The surface this binder covers on its target, a bacterial gamma-butyrobetaine hydroxylase-like N-terminal domain-containing protein, runs from a pair of exposed strand edges, across several loops, to the start of a helix. It mixes hydrophobic side chains, open backbone groups and scattered charges. All structures and binding outcomes here are computed, and none comes from an assay.

Target sequence: MIAPSSLEKRDDRILVVTWNDGNRTEYDVRELRLNCPCATCVNEWTGKKTLDPAKVPQDVKPVRLFSVGRYAMGIQWSDGHSTGIFAYDYLRRLSQR

Starting binder, 90 residues: DDELVEFLLYADEDESEEIFAEYANDEEGFLELFEMIFEYLAKSKLAEKFNKLISRLFRYFAKQSGNEERVEEIFEQALKKVGYEEYSLQ

A model of the two together, with the target as the first chain:
């Protein structure tokens, strides 16, 4: 199962994930926040984003990152948002855009 | 109750809301259902599929209670019970 082996940040702007298969992915942290899959960011019936980008601070950053079982992580954000559960395969797909 | 959560993953809106209504009488019910979902999620390769179920449940309780912030608190309480390692960041 693919899972993070280490996390690092670059200047509060880039989250770098090294995966247990040796691959490395990078995420602009504001873009990651804008792609949060949680109930307050995405309409559960349509899949459409409901999060207003103007309400997300330009300097938003992860404060805590923690595993949620073997296949996902949770992220606690500096804007107080903490309800997003990011499946590892979702994170890998986001990096390939 | 793994069987209940598995049913909810594939249920339609009406089927989901029938189950949710059984747990909507008080905050303990909200907490119980979130806990069951998170416990099953933790061991499931289908982790991404859970976002839709979690969103449905969250919105249902937020509408029932009229208090989205309180539902967030209950969500976080249930999530903490899964008991996970925090990743080091730098």
């Amino acid at each position: 199962m693919i899972a993070p082996s280490s996390l690092e940040k670059r200047d509060d702007r880039i989250l770098v994930v090294t995966w247990n298969d040796g691959n490395r992915t990078e995420y602009d942290v504001r873009e990651l926040r804008l792609n949060c899959p949680c109930a307050t960011c995405v309409n559960e019936w349509t899949g459409k984003k409901t999060l207003d980008p103007a309400k997300v601070p330009q300097d938003v950053k992860p404060v805590r990152l923690f595993s949620v079982g073997r296949y996902a992580m949770g992220i606690q954000w500096s804007d107080g948002h903490s309800t997003g559960i990011f499946a590892y395969d979702y994170l890998r797909r986001l990096s390939q855009r | 109750d793994d069987e209940l959560v598995e049913f909810l993953l594939y249920a339609d809106e009406d089927e989901s809301e029938e189950i949710f209504a059984e747990y909507a009488n008080d905050e303990e019910g909200f907490l119980e259902l979130f806990e069951m979902i998170f416990e099953y999620l933790a061991k499931s390769k289908l982790a991404e599929k859970f976002n839709k179920l979690i969103s449905r449940l969250f919105r249902y309780f937020a509408k029932q209670s009229g208090n989205e912030e309180r539902v967030e608190e209950i969500f976080e309480q249930a999530l903490k019970k899964v008991g996970y390692e925090e990743y080091s960041l730098q």

The binder lays its helices over the loops and extends its C-terminal tail along the strands. Each design changes the parent sequence, meaning the best binder so far, and is compared with it.

## Design 1

R56H+K80R+S88N gives a predicted gain and becomes the parent sequence. Histidine at binder position 56 lies against target E44 and W45, as arginine did. Position 80 has no lasting contact with the target before or after, and position 88 only grazes target L7. A histidine ring may suit the neighbouring tryptophan, but the contacts don't explain the gain or single out a change.

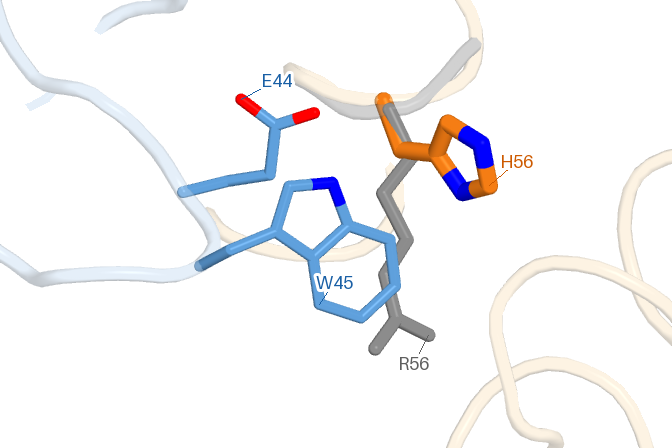
R56H beside target E44 and W45, with the old side chain in gray, the new one in orange and target residues in blue. Throughout, dashed lines are the polar contacts of just the one model drawn; the discussion ignores those that don't recur across predictions.

## Design 2

With F75Y+E85V, predicted affinity falls. F75, in the binder's last helix, rests against target T83 and I85. Tyrosine keeps T83 and hydrogen bonds to its backbone, but leaves I85, and binder E48 loses target A87. In the tail, V85 retains the backbone hydrogen bonds to target S67. The new polar bond may be a poor trade for hydrophobic contact.

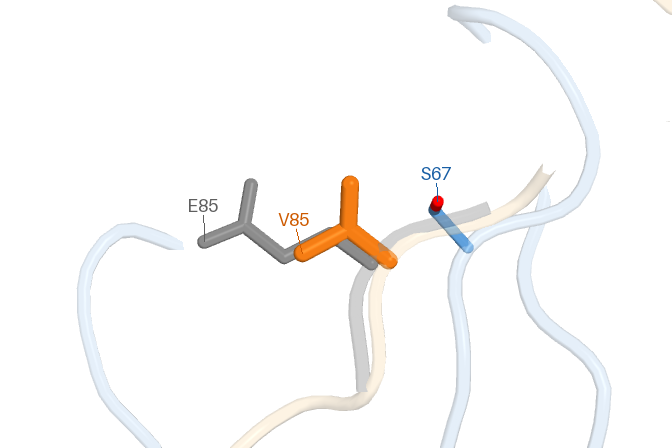
E85V next to target S67.

## Design 3

The modelled interaction gets weaker with S44V+E72Q+F75Y. Y75 gives up target T83 and I85 for a hydrogen bond to the S82 backbone, while Q72 moves from target T83 to Q76. V44 forms a backbone hydrogen bond to target Y71, which serine only brushed.

The whole binder settles differently. Its L41 picks up target V68 and Y71, but its E13, F38 and A42 lose target W45, I85 and R70, respectively. Those losses plausibly outweigh the additions.

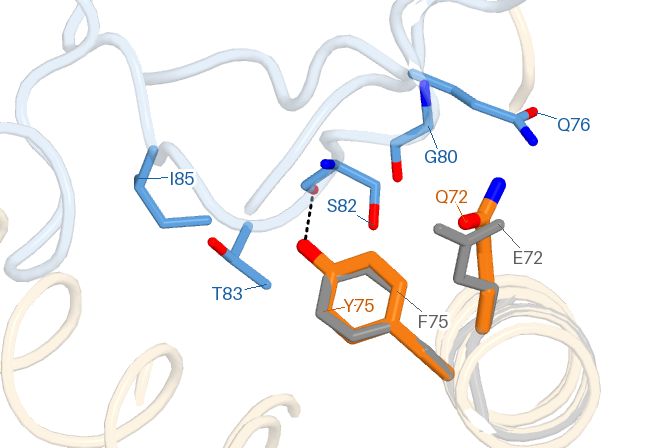
F75Y and E72Q near target Q76, S82, T83 and I85, with the old binder laid onto the new pose.

## Design 4

E68Q+E85V produces a predicted loss. Binder position 68 stays at the fringe of target T40, and position 85 keeps its backbone bonds to target S67. Both changes remove a negative charge, but nothing in the contacts accounts for the result.

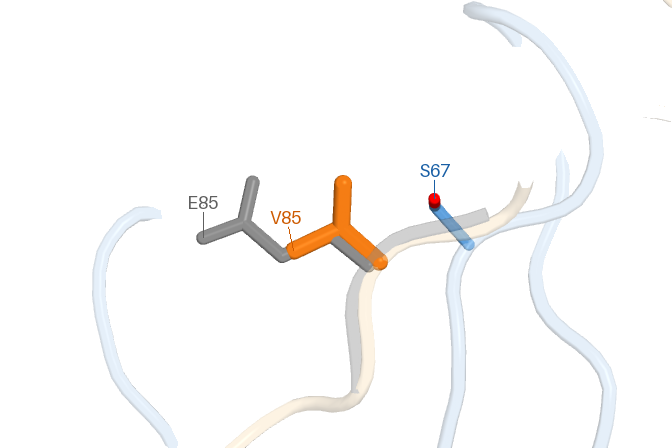
E85V alongside target S67.

## Design 5

For A42E+K43W+Q90H, predicted affinity falls steeply. A42, near the end of the binder's third helix, makes a backbone-to-backbone hydrogen bond with target R70. Glutamate loses it and sits against target G69 instead. W43 hardly reaches the target, while H90 adds a backbone bond to target K9 beside the existing one to L7.

Binder F38 and F75 both come off target I85, and binder E48 leaves target Y90. Larger side chains at this helix end may disturb the neighbouring fit.

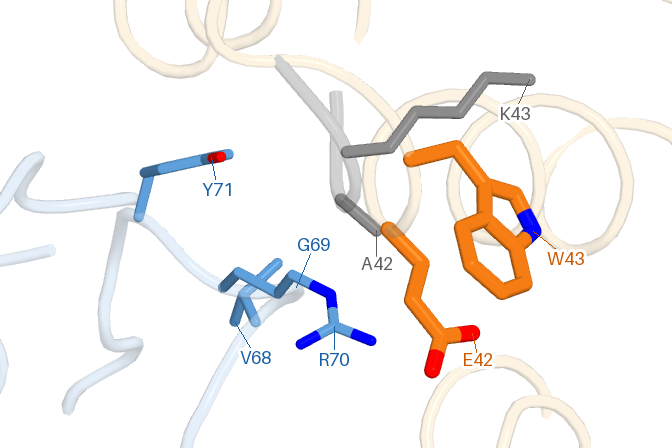
A42E and K43W by target V68, G69, R70 and Y71.

## Design 6

E48P+I54T+E85R brings a large predicted loss. E48, early in the binder's fourth helix, lies against target A87 and Y90 and forms a salt bridge with R93. Proline keeps none of this. T54 loses isoleucine's faint contact with target I85, while R85 preserves the backbone bonds to target S67. Binder A47 and F75 also separate from target Y71 and I85, respectively. Losing E48 is the likeliest cause, although it is not tested alone.

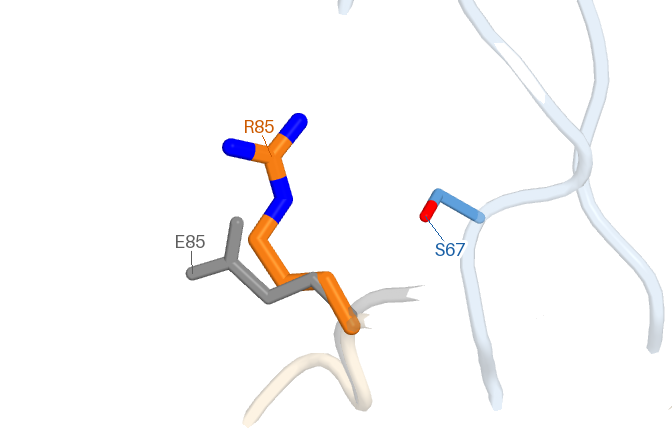
E85R beside target S67.

## Design 7

K43R+F75Y makes the modelled interaction weaker. Arginine, like lysine, only skims target R70 and Y71. Y75 again bonds to the backbone of target T83 and lets go of I85. Three designs with different accompanying changes now share F75Y and a predicted loss, which suggests that this spot prefers a ring without a hydroxyl.

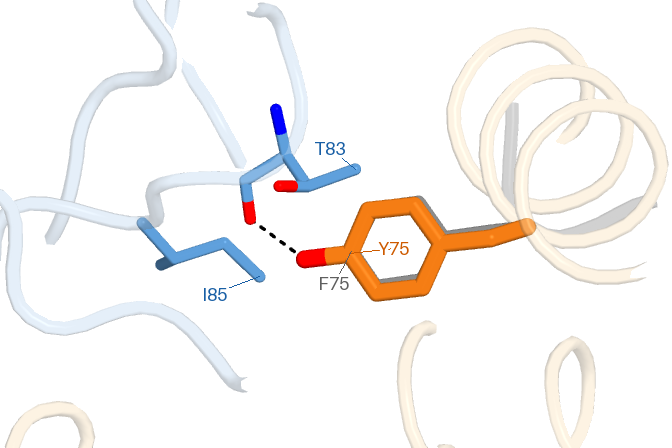
F75Y with target T83 and I85.

## Design 8

Predicted affinity drops with K45H+L89I+Q90M. H45 stays against target Y71. At the tail's tip, I89 keeps target E8 and K9 but exchanges L7 for L65, and M90 adds contact with E8 and a backbone bond to K9. Binder R59 also gains a hydrogen bond to the target V42 backbone, and binder E76 lies against target S82. Isoleucine's branching may fit less well than leucine, but these mostly added contacts offer no clear explanation.

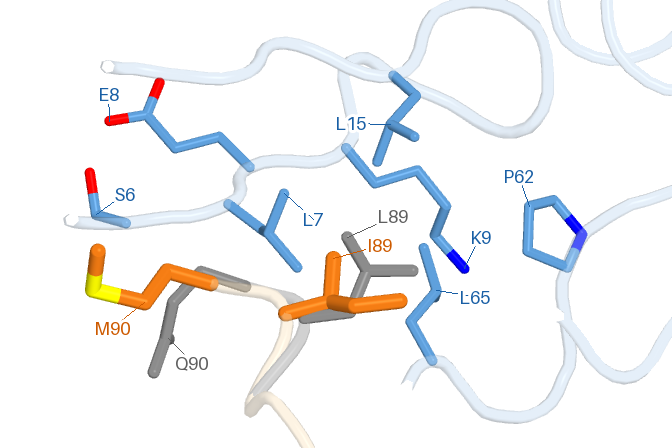
L89I and Q90M near target L7, E8, K9 and L65.

## Design 9

L79W+E86Y results in a predicted loss. Binder L79 covers target F66 and V68. Tryptophan keeps both, reaches G74 and I85, and hydrogen bonds to the S82 backbone. Y86 trades the salt bridge with target R64 for a backbone bond to L65 and contact with F66 and S67.

The binder repositions, bringing its L41 to target V68 and its N51 to target C38 and I85. As in design 3, binder E13, F38 and A42 lose their partners. The extra bulk may cost more across the interface than it earns locally.

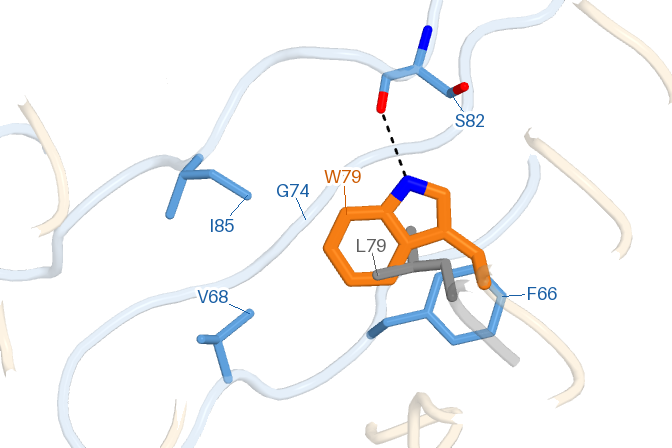
L79W among target F66, V68, G74, S82 and I85, with the old binder laid onto the new pose.

## Design 10

With A42T+F58M, the modelled interaction weakens. T42 keeps the backbone bond to target R70 and adds contact with G69. F58, in the binder's fourth helix, covers target A39 and T40, whereas methionine leaves both for T83. Binder F38 also loses target I85. A flexible chain may cover this loop less well than a flat ring, though threonine could contribute to the loss.

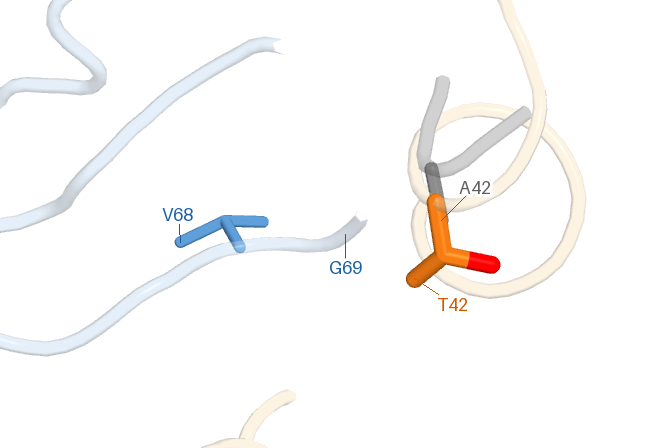
A42T next to target V68 and G69.

## Design 11

F75N+Q90D sends predicted affinity sharply down. The complex cannot be modelled reliably, so the new contacts are unknown. In the parent sequence, F75 meets target T83 and I85, and Q90 bonds to the target L7 backbone. Replacing the ring with a small polar group probably removes useful hydrophobic contact, and aspartate near target E8 may also be unfavorable.

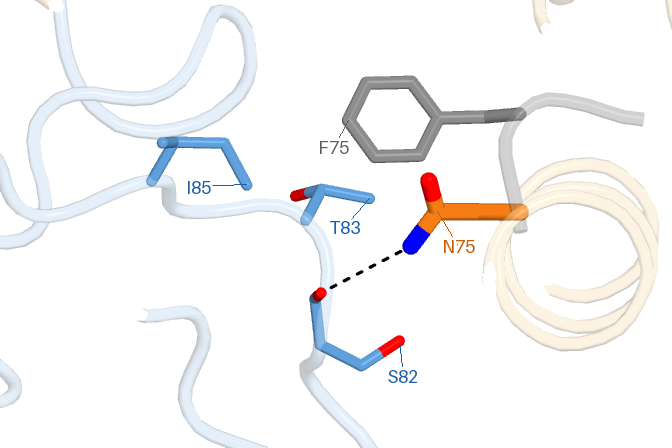
F75N at the site of target S82, T83 and I85.

## Design 12

A large predicted loss follows E48K+Y84L. Again, no dependable binding arrangement emerges. The changes replace binder Y84, which rests on target F66, and reverse the charge that pairs with target R93. Repulsion is a reasonable suspicion, but this design cannot separate the two changes.

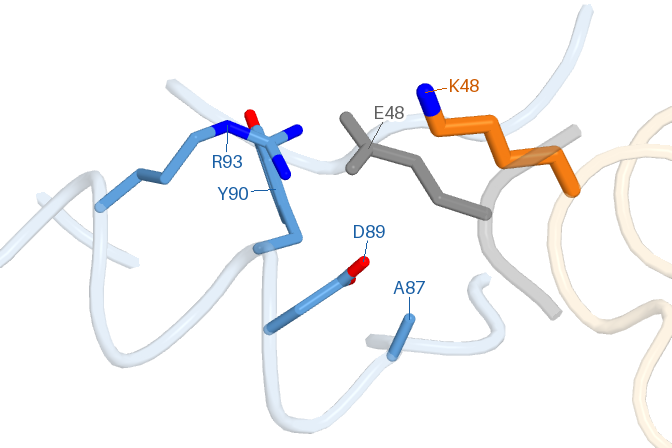
E48K at the site of target A87, D89, Y90 and R93.

## Design 13

The modelled interaction gets much weaker with E48K+E72N. K48 puts a positive charge near target R93, with neither the salt bridge nor the contacts with A87 and Y90. N72 swaps contact with target T83 for a hydrogen bond to S82. Binder L41 and N51 gain the same contacts as in design 9, while binder E13, F38 and A42 lose theirs.

Every design replacing E48 has fared badly. Since proline is uncharged, the shared problem is probably the missing glutamate interactions, with repulsion an added burden for lysine.

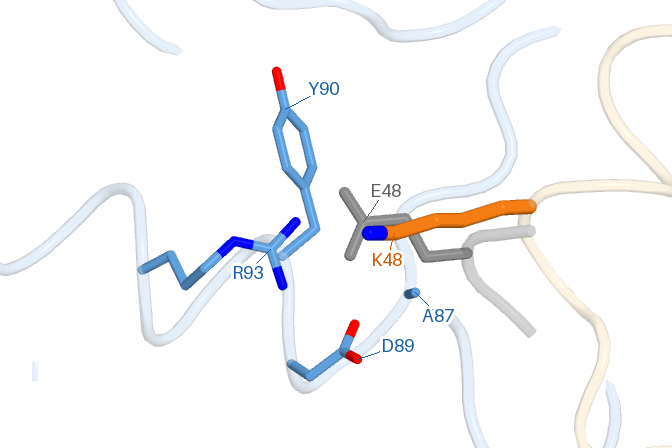
E48K facing target A87, D89, Y90 and R93.

## Design 14

K45P+F58W raises predicted affinity, and both changes enter the parent sequence. W58 keeps target A39 and T40 and extends to T83, spanning what phenylalanine and methionine reached separately. P45 maintains contact with target Y71 and may stiffen the loop between the binder's third and fourth helices. Either change could supply the gain.

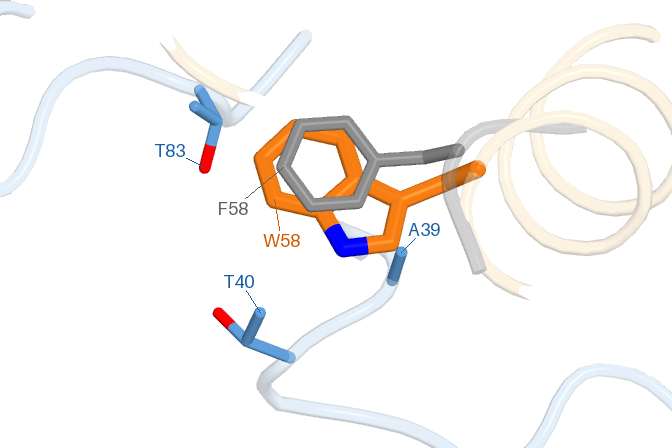
F58W with target A39, T40 and T83.

## Design 15

A42V+E68Q leaves predicted affinity about level, so the parent sequence stays. V42 keeps the backbone bond to target R70 and adds contact with V68 and G69, while Q68 remains marginal to target T40. Position 42 apparently has room for a modest nonpolar side chain, though the extra contact brings no evident benefit in this pair.

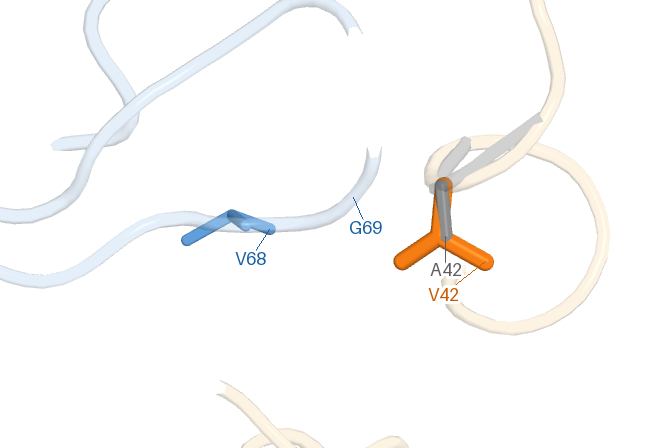
A42V beside target V68 and G69.

## Design 16

With Y84L+Y87F, the modelled interaction gets stronger, and both changes are carried forward. L84 retains target F66 and adds V68, a good chemical match for leucine. F87 nestles among target P4, L7, L65, F66, S67 and M73, just as tyrosine did, and keeps the backbone bond to L65. It loses the hydrogen bond to target Y88, which seems dispensable in this largely nonpolar pocket. The presence of Y84L here also points toward E48K as the trouble in design 12.

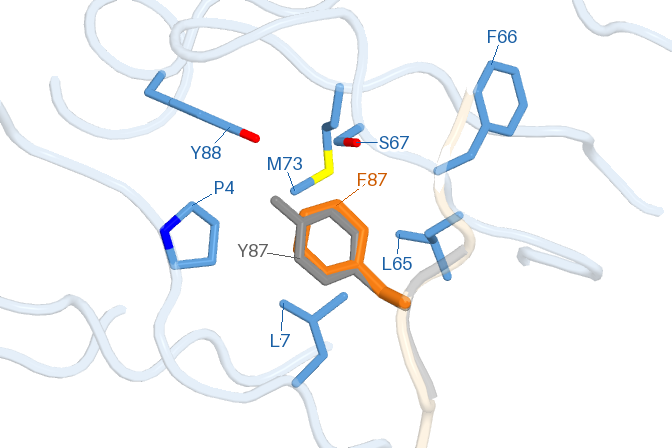
Y87F among target P4, L7, L65, F66, S67, M73 and Y88.

## Design 17

A47P+F87Y causes a large predicted loss. Y87 restores the hydrogen bond to target Y88. P47, at the start of the binder's fourth helix, keeps target Y71 and adds A72 and A87. Meanwhile binder N51, E72 and L79 lose target P37, T83 and V68, respectively. Earlier parent sequences accommodate Y87, so proline disturbing the helix's placement is the stronger suspect, though the reversion may contribute.

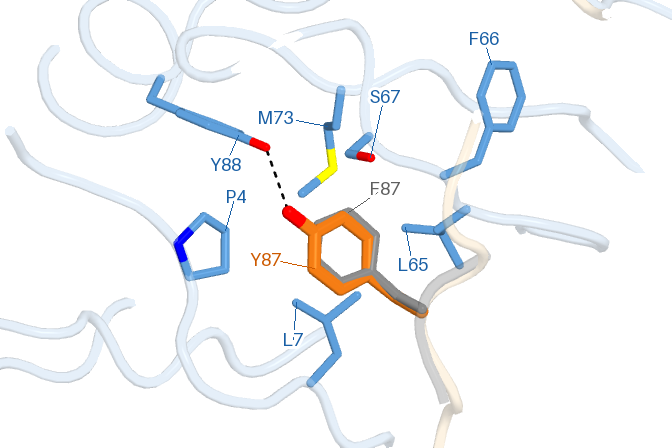
F87Y with target P4, L7, L65, F66, S67, M73 and Y88.

## Design 18

On the current parent sequence, E68Q+E85V leaves the modelled interaction essentially unchanged and is not kept. Q68 still just brushes target T40, and V85 keeps the backbone bonds to target S67. The same pair gave a predicted loss in design 4, so its effect may depend on the surrounding sequence in a way these contacts don't reveal.

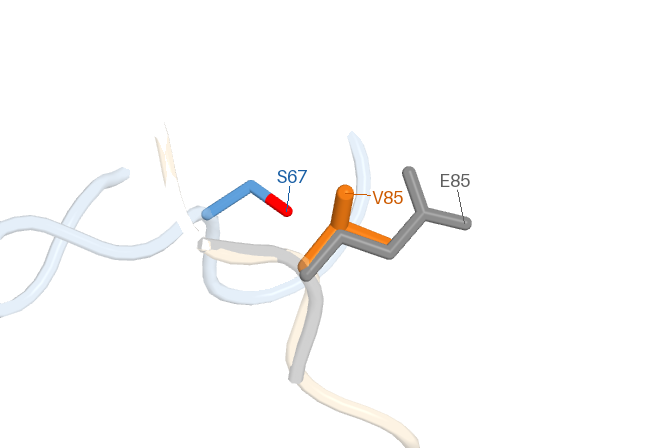
E85V by target S67.

## The resulting binder

The best overall is design 16, carrying K45P+R56H+F58W+K80R+Y84L+Y87F+S88N. It shows a large predicted gain over the start, with a confidently modelled interface.

Final sequence: DDELVEFLLYADEDESEEIFAEYANDEEGFLELFEMIFEYLAKSPLAEKFNKLISHLWRYFAKQSGNEERVEEIFEQALRKVGLEEFNLQ

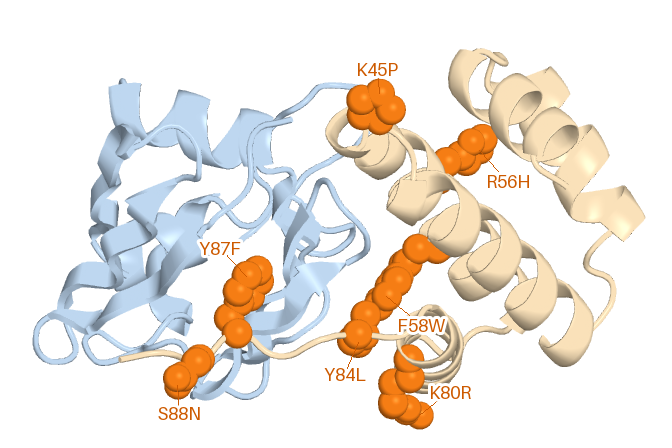
The whole final complex, with the target in pale blue, the binder in pale orange and side chains that differ from the start as orange spheres.

## What the target wants

The predictions favor a tail that pairs with the target's strands and presents hydrophobic side chains. Binder positions 85, 87 and 90 bond through their backbones to target S67, L65 and L7. Binder F87 fills the pocket around target L7, L65 and M73, with L89 nearby, while binder L79 and L84 cover target F66 and V68. Binder E86 pairs with target R64.

On the helices, they favor glutamate at 48 opposite target R93, a broad aromatic at 58 over target A39, T40 and T83, and phenylalanine at 75 against target T83. Position 42 suits alanine or valine, with its backbone bonded to target R70, and binder P45 and A47 sit against target Y71. Binder F38 and L41 cover target I85, and binder R59 pairs with target E44, although these three positions are never varied.

The predictions disfavor designs that replace E48, put a polar group at 75 or 42, place proline at 47, or combine bulky residues at 79 and 86. Because the changes always come in groups, these preferences are inferences. Added local contacts often accompany a predicted loss when existing ones elsewhere disappear, so the modelling favors extending the interface while keeping its established contacts in place.